Nanobody substitutions against a helix-turn-helix transcriptional regulator

The target is a helix-turn-helix transcriptional regulator from Pseudomonadota.

Target sequence: MMTKSKQYIAGQIGRCIAKRRLAANLTQDQVAESLGIGYEAVSRMERGVTIPTIIRLAELADIFGCGIQELIIESSTRADDQSEQIRSMLAQLSKDDRKIILDTVETLYLRLKSP

Starting nanobody, numbered sequentially along the chain: QVQLQESGGGLVQAGGSLRLSCAASERTLKGYAWGWFRQGPGKEREFAAAIMGASGNTYYADSVKGRFTISRDNDKNTVYLQMNSLKPDDTAVYYCAAGRGLGIRTISLEEKYKYWGQGTQVTVSS

Computed backbone of the complex, before any changes:
């Protein structure tokens, strides 16, 4: 029997696994075949009944073609998506240009957070 | 649609090296696993090497392990097969392939790969 903290984490991981599986257009049977496990084991992970090992999560990430973090951290919040967009843009800039962006964002943030 | 094109094949002396390239025409293969298969004269097509799309983990047939190295250049949407210490038994048509949903139990199974190149001939003379 899992504690409440473990049940919450298992549920979060399970939803991430299901989301990425569906995005990859794969059935639970196909995932089970690629892992060499039973259909029920995949179903249990997605329903949050069991917590996959780190190794299992890495294997799932390869099957889905995504990063392992996408199976652990729910990315459905708008702020998380926006943060990823900004990170990608910064990675394409020089060190000096990144600083300009960061200074600008900070200035706007400080002004906007004031009622 | 997706087209895979191999290049770099040819004739080489035993002990020599060759580097094969496989380029995809489309970027929709992000996250796909890439594989190299080969078919020698009078033989069935067999797995040689593969690289996972996400982790970059590599897998090799025992017959090529230590001599062949698969790698990927994501910017060029290209996969390479560096073949060192070539033997006459390595003579084959080498095929590039790409597939989704592949795991450790399926990475070596040719029937699980969706996209295939036309093949490039590698001939190793004694």
């Amino acid at each position: 029997m899992m504690t409440k903290s473990k049940q919450y984490i298992a549920g979060q991981i399970g939803r991430c696994i299901a989301k990425r599986r569906l995005a990859a257009n794969l059935t639970q049977d196909q995932v089970a075949e690629s892992l060499g496990i039973g259909y029920e084991a995949v179903s249990r992970m997605e329903r949050g009944v069991t917590i996959p090992t780190i190794i299992r999560l890495a294997e799932l990430a390869d099957i889905f073609g995504c990063g392992i973090q996408e199976l652990i951290i729910e990315s459905s919040t708008r702020a998380d998506d926006q943060s990823e967009q900004i990170r990608s843009m910064l990675a394409q800039l020089s060190k000096d240009d990144r600083k300009i962006i960061l200074d600008t964002v900070e200035t706007l943030y400080l002004r906007l957070k004031s009622p | 649609q997706v087209q895979l094109q191999e290049s770099g094949g040819g004739l080489v002396q035993a002990g020599g090296s060759l580097r094969l390239s496989c380029a995809a025409s489309e970027r929709t293969l992000k996250g796909y696993a890439w594989g190299w298969f080969r078919q020698g004269p009078g033989k069935e097509r067999e797995f040689a090497a593969a690289i996972m799309g996400a982790s970059g983990n590599t897998y090799y047939a025992d017959s090529v392990k230590g001599r062949f190295t698969i790698s990927r250049d994501n910017d060029k949407n290209t996969v390479y097969l560096q073949m060192n210490s070539l033997k006459p038994d390595d003579t084959a048509v080498y095929y590039c392939a790409a597939g989704r949903g592949l795991g450790i139990r399926t990475i070596s199974l040719e029937e699980k790969y969706k996209y295939w190149g036309q093949g490039t001939q590698v001939t190793v003379s004694s």

Every structure and binding effect described here is a computational prediction, not a measurement.

Step 1. I104P and L109R change two CDR3 residues of the starting design, our first reference. Ile104 only grazes target Ser34, and Leu109 has no lasting contact. The pair scores above the reference in the prediction and is carried forward. Pro104 rests against target Glu59 and Arg109 forms a salt bridge with target Glu33, while binder Arg100 stops packing against target Ala24. Proline may stiffen the loop and arginine complements an acidic side chain, but their contributions cannot be separated.

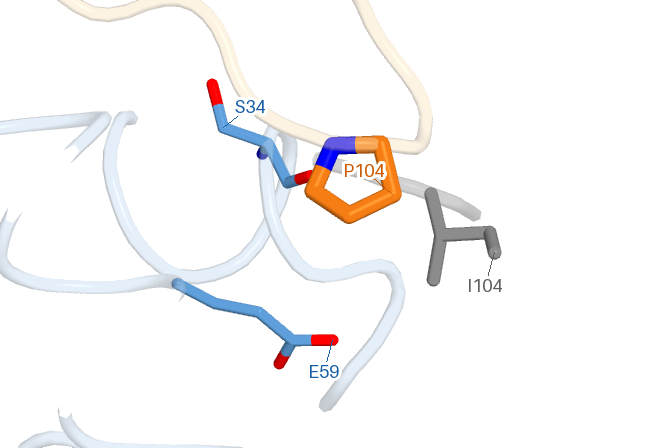
I104P beside target Ser34 and Glu59, with the old side chain in gray, the new one in orange and target residues in blue. In every panel, a dashed line is a polar contact in that particular model; the text goes by what most predictions agree on, which may be fewer bonds.

Step 2. S55N replaces a CDR2 serine that hydrogen-bonds to target Asp62 through both its backbone and its hydroxyl. Computed binding goes down, and Ser55 stays. The nanobody adopts a different pose, with Asn55 against target Leu26 and no longer bonded to Asp62. The longer amide probably cannot reproduce the close fit of serine to the carboxylate.

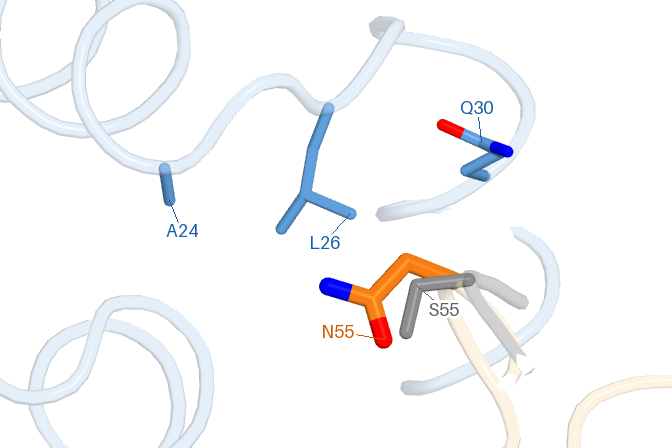
S55N with target Ala24, Leu26 and Gln30, the old binder laid onto the new pose.

Step 3. R105D reverses a charge in CDR3. Arg105 shares a backbone-to-backbone hydrogen bond with target Ser34 and lies against Ser34, Leu35 and Gly36. The variant comes out about level in the prediction, so the reference is unchanged. Asp105 keeps the backbone bond and the packing with Leu35 and Gly36, which suggests that the positive charge contributes little here.

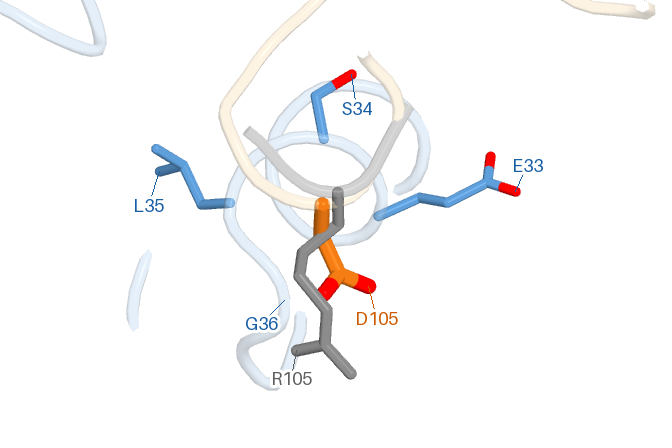
R105D alongside target Glu33, Ser34, Leu35 and Gly36.

Step 4. G101P and G103D replace two CDR3 glycines. The backbone of Gly101 hydrogen-bonds to target Ser34 and to the backbone of target Ile63, while Gly103 only brushes those residues. The pair scores far below the reference in the prediction and is dropped. The variant has no reliable pose from which to read contacts. Proline lacks an amide hydrogen and restricts the backbone, and aspartate adds charge near an acidic surface, so either could be responsible.

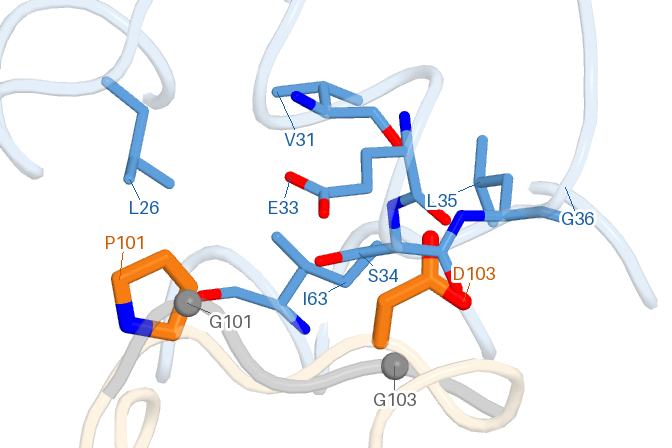
G101P and G103D laid onto the earlier design's pose, near target Leu26, Glu33, Ser34 and Ile63.

Step 5. A54V enlarges a CDR2 alanine that sits against target Asp62 and hydrogen-bonds to it through the backbone. Computed binding goes up, and this design becomes the reference. Val54 keeps both interactions and also reaches target Ala61, Gly65 and Cys66, where a helix gives way to a loop. The compact, branched side chain appears to cover more of this surface without displacing the backbone.

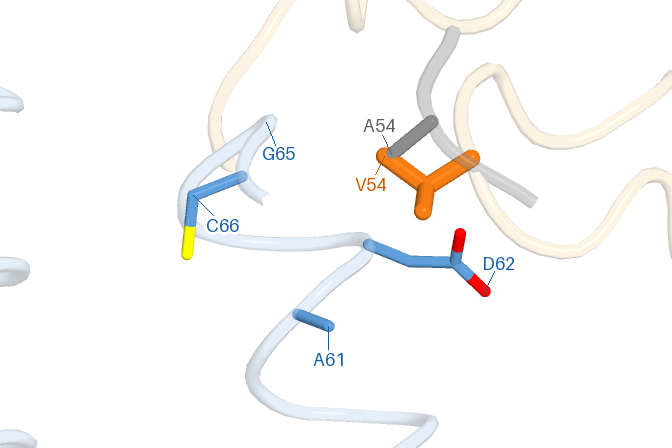
A54V with target Ala61, Asp62, Gly65 and Cys66.

Step 6. G101L puts a hydrophobic side chain on the CDR3 glycine whose backbone bonds to target Ser34 and Ile63. In the prediction it comes out far behind, and Gly101 is retained. Leu101 meets target Leu26, but both hydrogen bonds are gone. Making room for leucine probably moves the backbone away from its partners, a cost the new nonpolar contact does not repay.

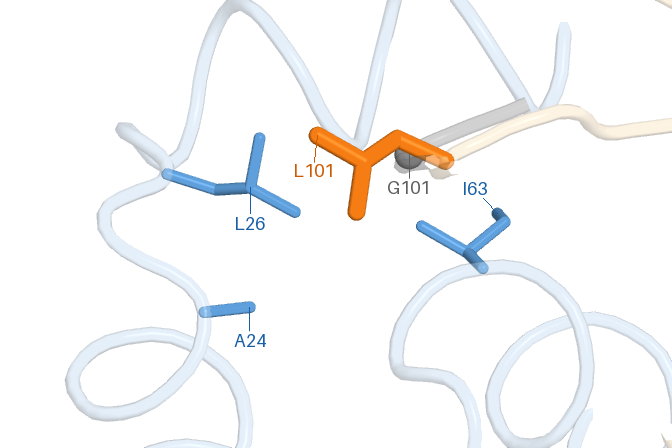
G101L near target Ala24, Leu26 and Ile63.

Step 7. G31Q adds a polar side chain in CDR1, where Gly31 makes only glancing contact with target Asp62 and Gly65. Computed binding is essentially unchanged, and the reference stands. Gln31 merely skims Gly65. The position seems to lie at the rim of the interface, with room for glutamine but no partner for it.

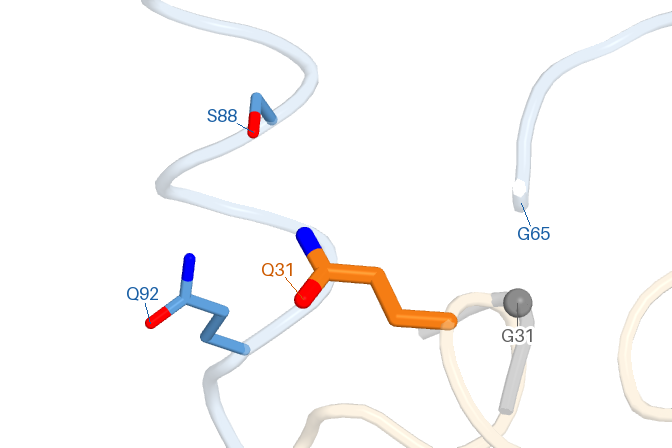
G31Q with target Gly65, Ser88 and Gln92.

Step 8. L102T puts a smaller, polar residue in place of a CDR3 leucine that lightly touches target Ser34, Asp62 and Ile63. The variant scores far below the reference in the prediction and is set aside. Thr102 has the same faint contacts, and binder Arg109 gains packing against target Glu33, so the contacts do not explain the loss. Leucine may help support the loop's own shape.

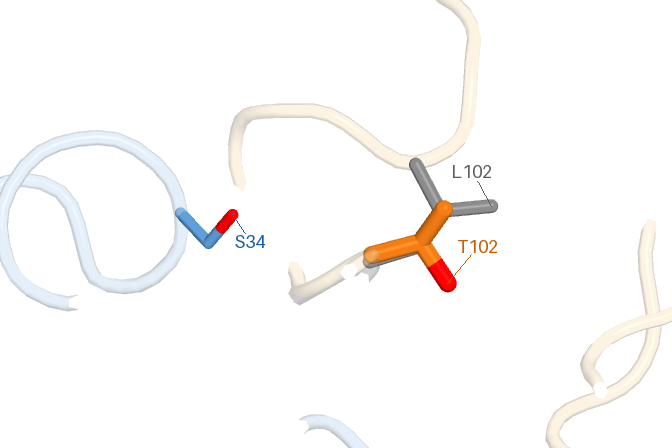
L102T beside target Ser34.

Step 9. G101Y places an aromatic ring at the CDR3 position whose backbone bonds to target Ser34 and Ile63. Computed binding goes down, and the reference keeps its glycine. Tyr101 lies against target Ala24 and Leu26 and preserves the bond to Ser34, but loses the one to Ile63. Tyrosine is larger than leucine yet costs less, so the survival of the backbone bonds seems a better guide than size alone.

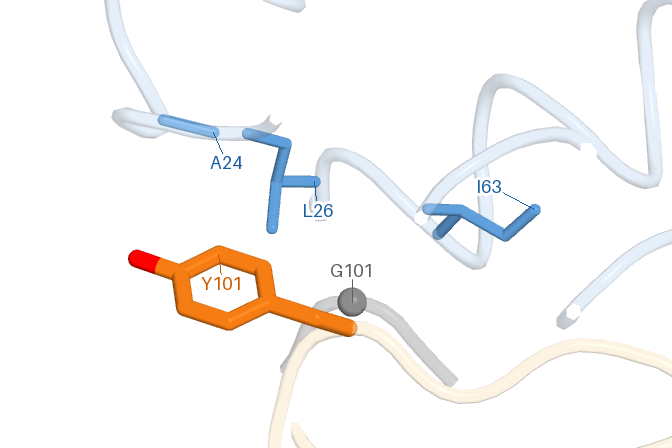
G101Y near target Ala24, Leu26 and Ile63.

Step 10. V54R introduces a long, charged side chain in CDR2, where Val54 covers target Ala61, Asp62, Gly65 and Cys66 and bonds to Asp62 through its backbone. Arginine comes out behind in the prediction, so valine remains. Arg54 still touches Gly65 and Cys66 and hydrogen-bonds to the Cys66 backbone, but gives up Ala61 and Asp62. No salt bridge with Asp62 forms, and close fit appears to matter more here than complementary charge.

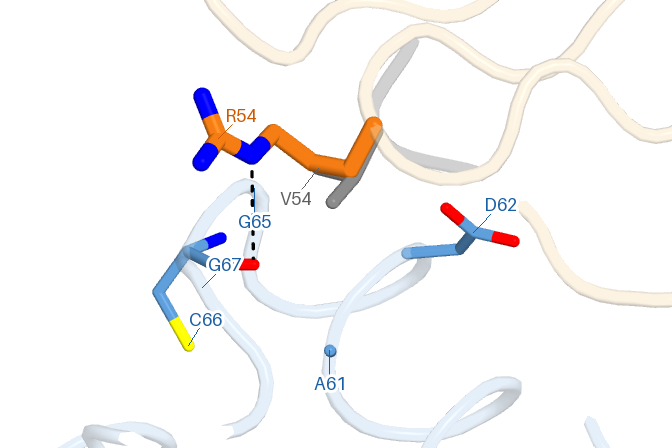
V54R with target Ala61, Asp62, Gly65, Cys66 and Gly67.

Step 11. R105N puts a short, neutral amide in CDR3, where Arg105 pairs with the backbone of target Ser34 and rests against Leu35 and Gly36. The variant scores above the reference in the prediction and takes its place. Asn105 keeps the backbone pairing, sits against Ser34 and Gly36, and adds a side-chain hydrogen bond to the backbone of target Glu33. That bond is the likely gain: asparagine can donate to a backbone carbonyl, which the similarly sized aspartate of step 3 cannot.

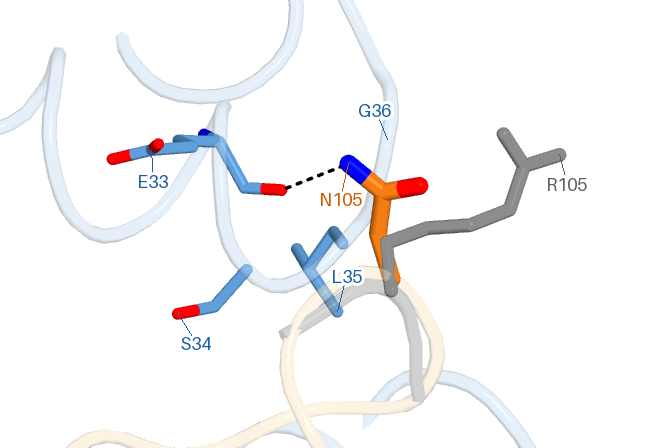
R105N alongside target Glu33, Ser34, Leu35 and Gly36.

Step 12. R100S and G101A alter neighboring CDR3 residues. Arg100 only grazes target Ala24, while Gly101 makes its backbone bonds to target Ser34 and Ile63. The prediction puts the pair about even with the reference, and neither substitution is kept. Ser100 has no persistent contact, while Ala101 touches target Leu26 and retains both bonds. Elsewhere, binder Pro104 gains packing with target Leu35, and binder Asn105 loses its packing with Ser34. A methyl group seems to fit at 101, though the two substitutions could be offsetting each other.

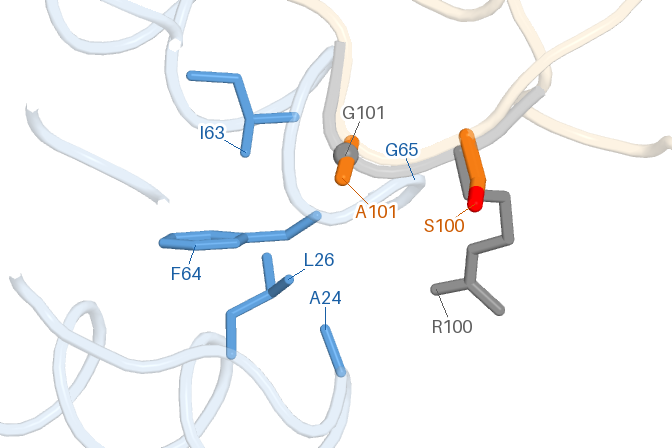
G101A and R100S with target Ala24, Leu26, Ile63, Phe64 and Gly65.

Step 13. Y32K and P104R add positive charge to CDR1 and CDR3. Tyr32 has no regular contact with the target, and Pro104 rests against target Glu59. Computed binding goes down, and the pair is discarded. Lys32 also finds no partner. Arg104 forms a salt bridge with Glu59 and hydrogen bonds with the backbone of target Ser34 and Leu35, but sits close to the positively charged target Arg56. Binder Arg100 also gains a bond to the backbone of target Ala24. Charge repulsion, a looser loop or the loss of Tyr32 within the nanobody could each outweigh the added bonds.

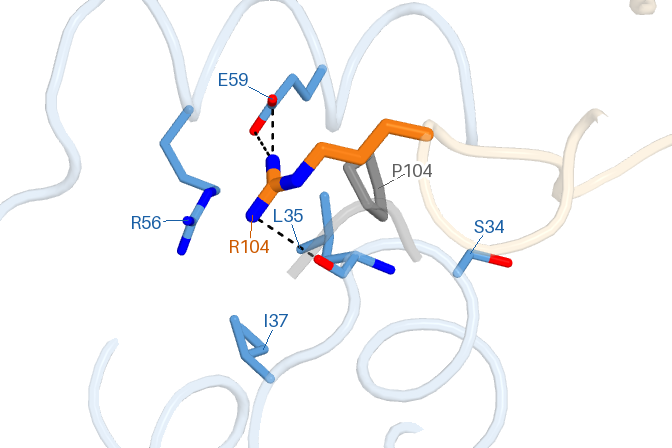
P104R with target Ser34, Leu35, Ile37, Arg56 and Glu59.

Step 14. N57Y and T106K change CDR2 and CDR3 together. Asn57 makes no sustained contact, while Thr106 sits against target Glu33 and Ser34 and hydrogen-bonds to Ser34. The pair comes out far behind in the prediction, leaving the reference in place. Tyr57 just reaches target Ile55. Lys106 keeps the packing and forms a salt bridge with Glu33, but the Ser34 bond is lost, as are the bridges from binder Arg109 and Lys112 to Glu33. Lysine may be competing with its neighbors for one carboxylate, although Tyr57 could share in the loss.

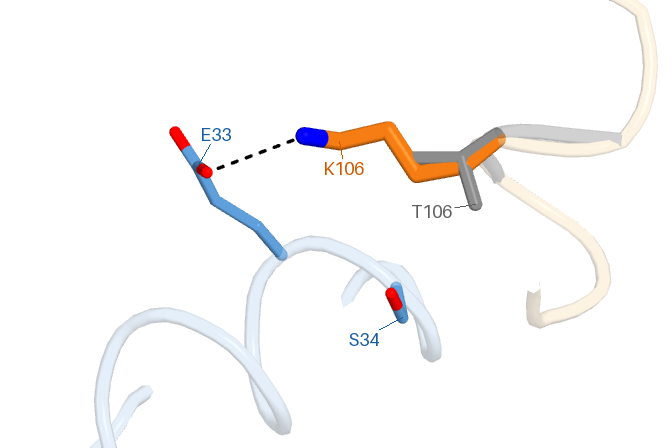
T106K with target Glu33 and Ser34, the old binder laid onto the new pose.

Step 15. N105E lengthens the CDR3 side chain and makes it acidic. Asn105 hydrogen-bonds to the backbone of target Glu33 and Ser34 and packs with Ser34 and Gly36. Glutamate scores below the reference in the prediction, and asparagine stays. Glu105 keeps the Ser34 pairing and lies against Ser34, Leu35 and Gly36, but the bond to Glu33 disappears. This supports the inference that asparagine's advantage comes from a donor at the right distance, which arginine, aspartate and glutamate all fail to supply.

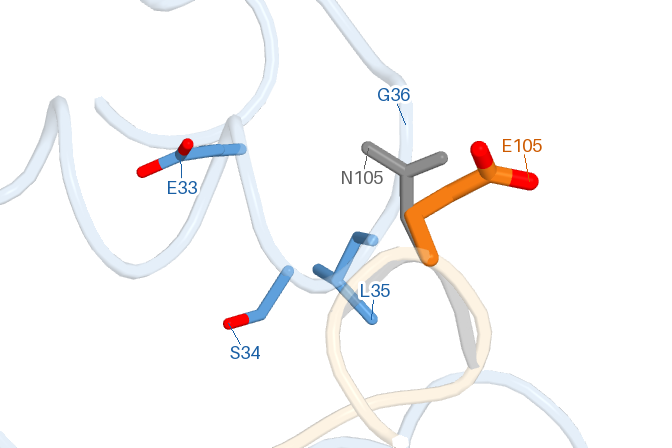
N105E with target Glu33, Ser34, Leu35 and Gly36, the old binder laid onto the new pose.

The best design is the one from step 11, carrying A54V, I104P, R105N and L109R. It scores far above the starting nanobody in the prediction, and its interface is modelled with confidence.

Final sequence: QVQLQESGGGLVQAGGSLRLSCAASERTLKGYAWGWFRQGPGKEREFAAAIMGVSGNTYYADSVKGRFTISRDNDKNTVYLQMNSLKPDDTAVYYCAAGRGLGPNTISREEKYKYWGQGTQVTVSS

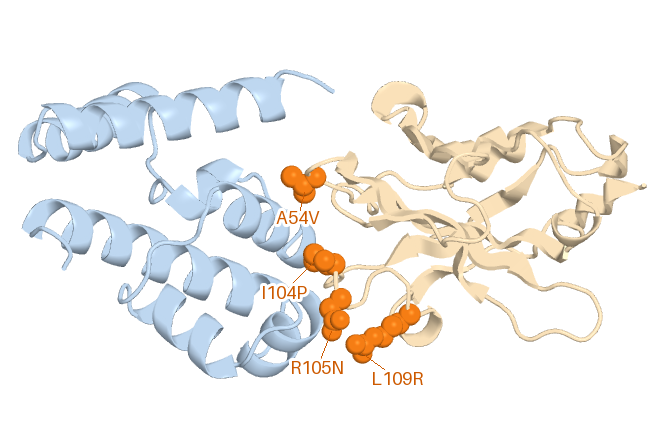
The whole final complex, with the target in pale blue, the binder in pale orange and the side chains that differ from the start as orange spheres.

The predictions favor a binder that holds two helix ends of this target, Glu33 to Gly36 and Glu59 to Cys66, with short side chains and well-placed backbone. In CDR2, Met52, Val54 and Ser55 gather around target Asp62. Position 54 does best with a compact hydrophobic side chain, and position 55 with serine's small hydroxyl.

In CDR3, they favor glycine at 101, or possibly alanine, so that the backbone can bond to both target Ser34 and Ile63. Leucine is preferred to threonine at 102 despite its slight contact. Asn105 supplies a short donor to the backbone of target Glu33, and Thr106 a hydroxyl for Ser34. Pro104 against target Glu59 and Arg109 beside Glu33 are favored as a pair, with Lys112 also bridging to Glu33.

The predictions disfavor bulky residues at 101, arginine at 54, asparagine at 55 and glutamate at 105. Variants carrying proline at 101, arginine at 104 or lysine at 106 also fall behind, though each has a second substitution. Across these steps, new packing or a new salt bridge does not improve computed binding when it comes at the expense of the existing hydrogen bonds to target Ser34, Asp62 or Ile63.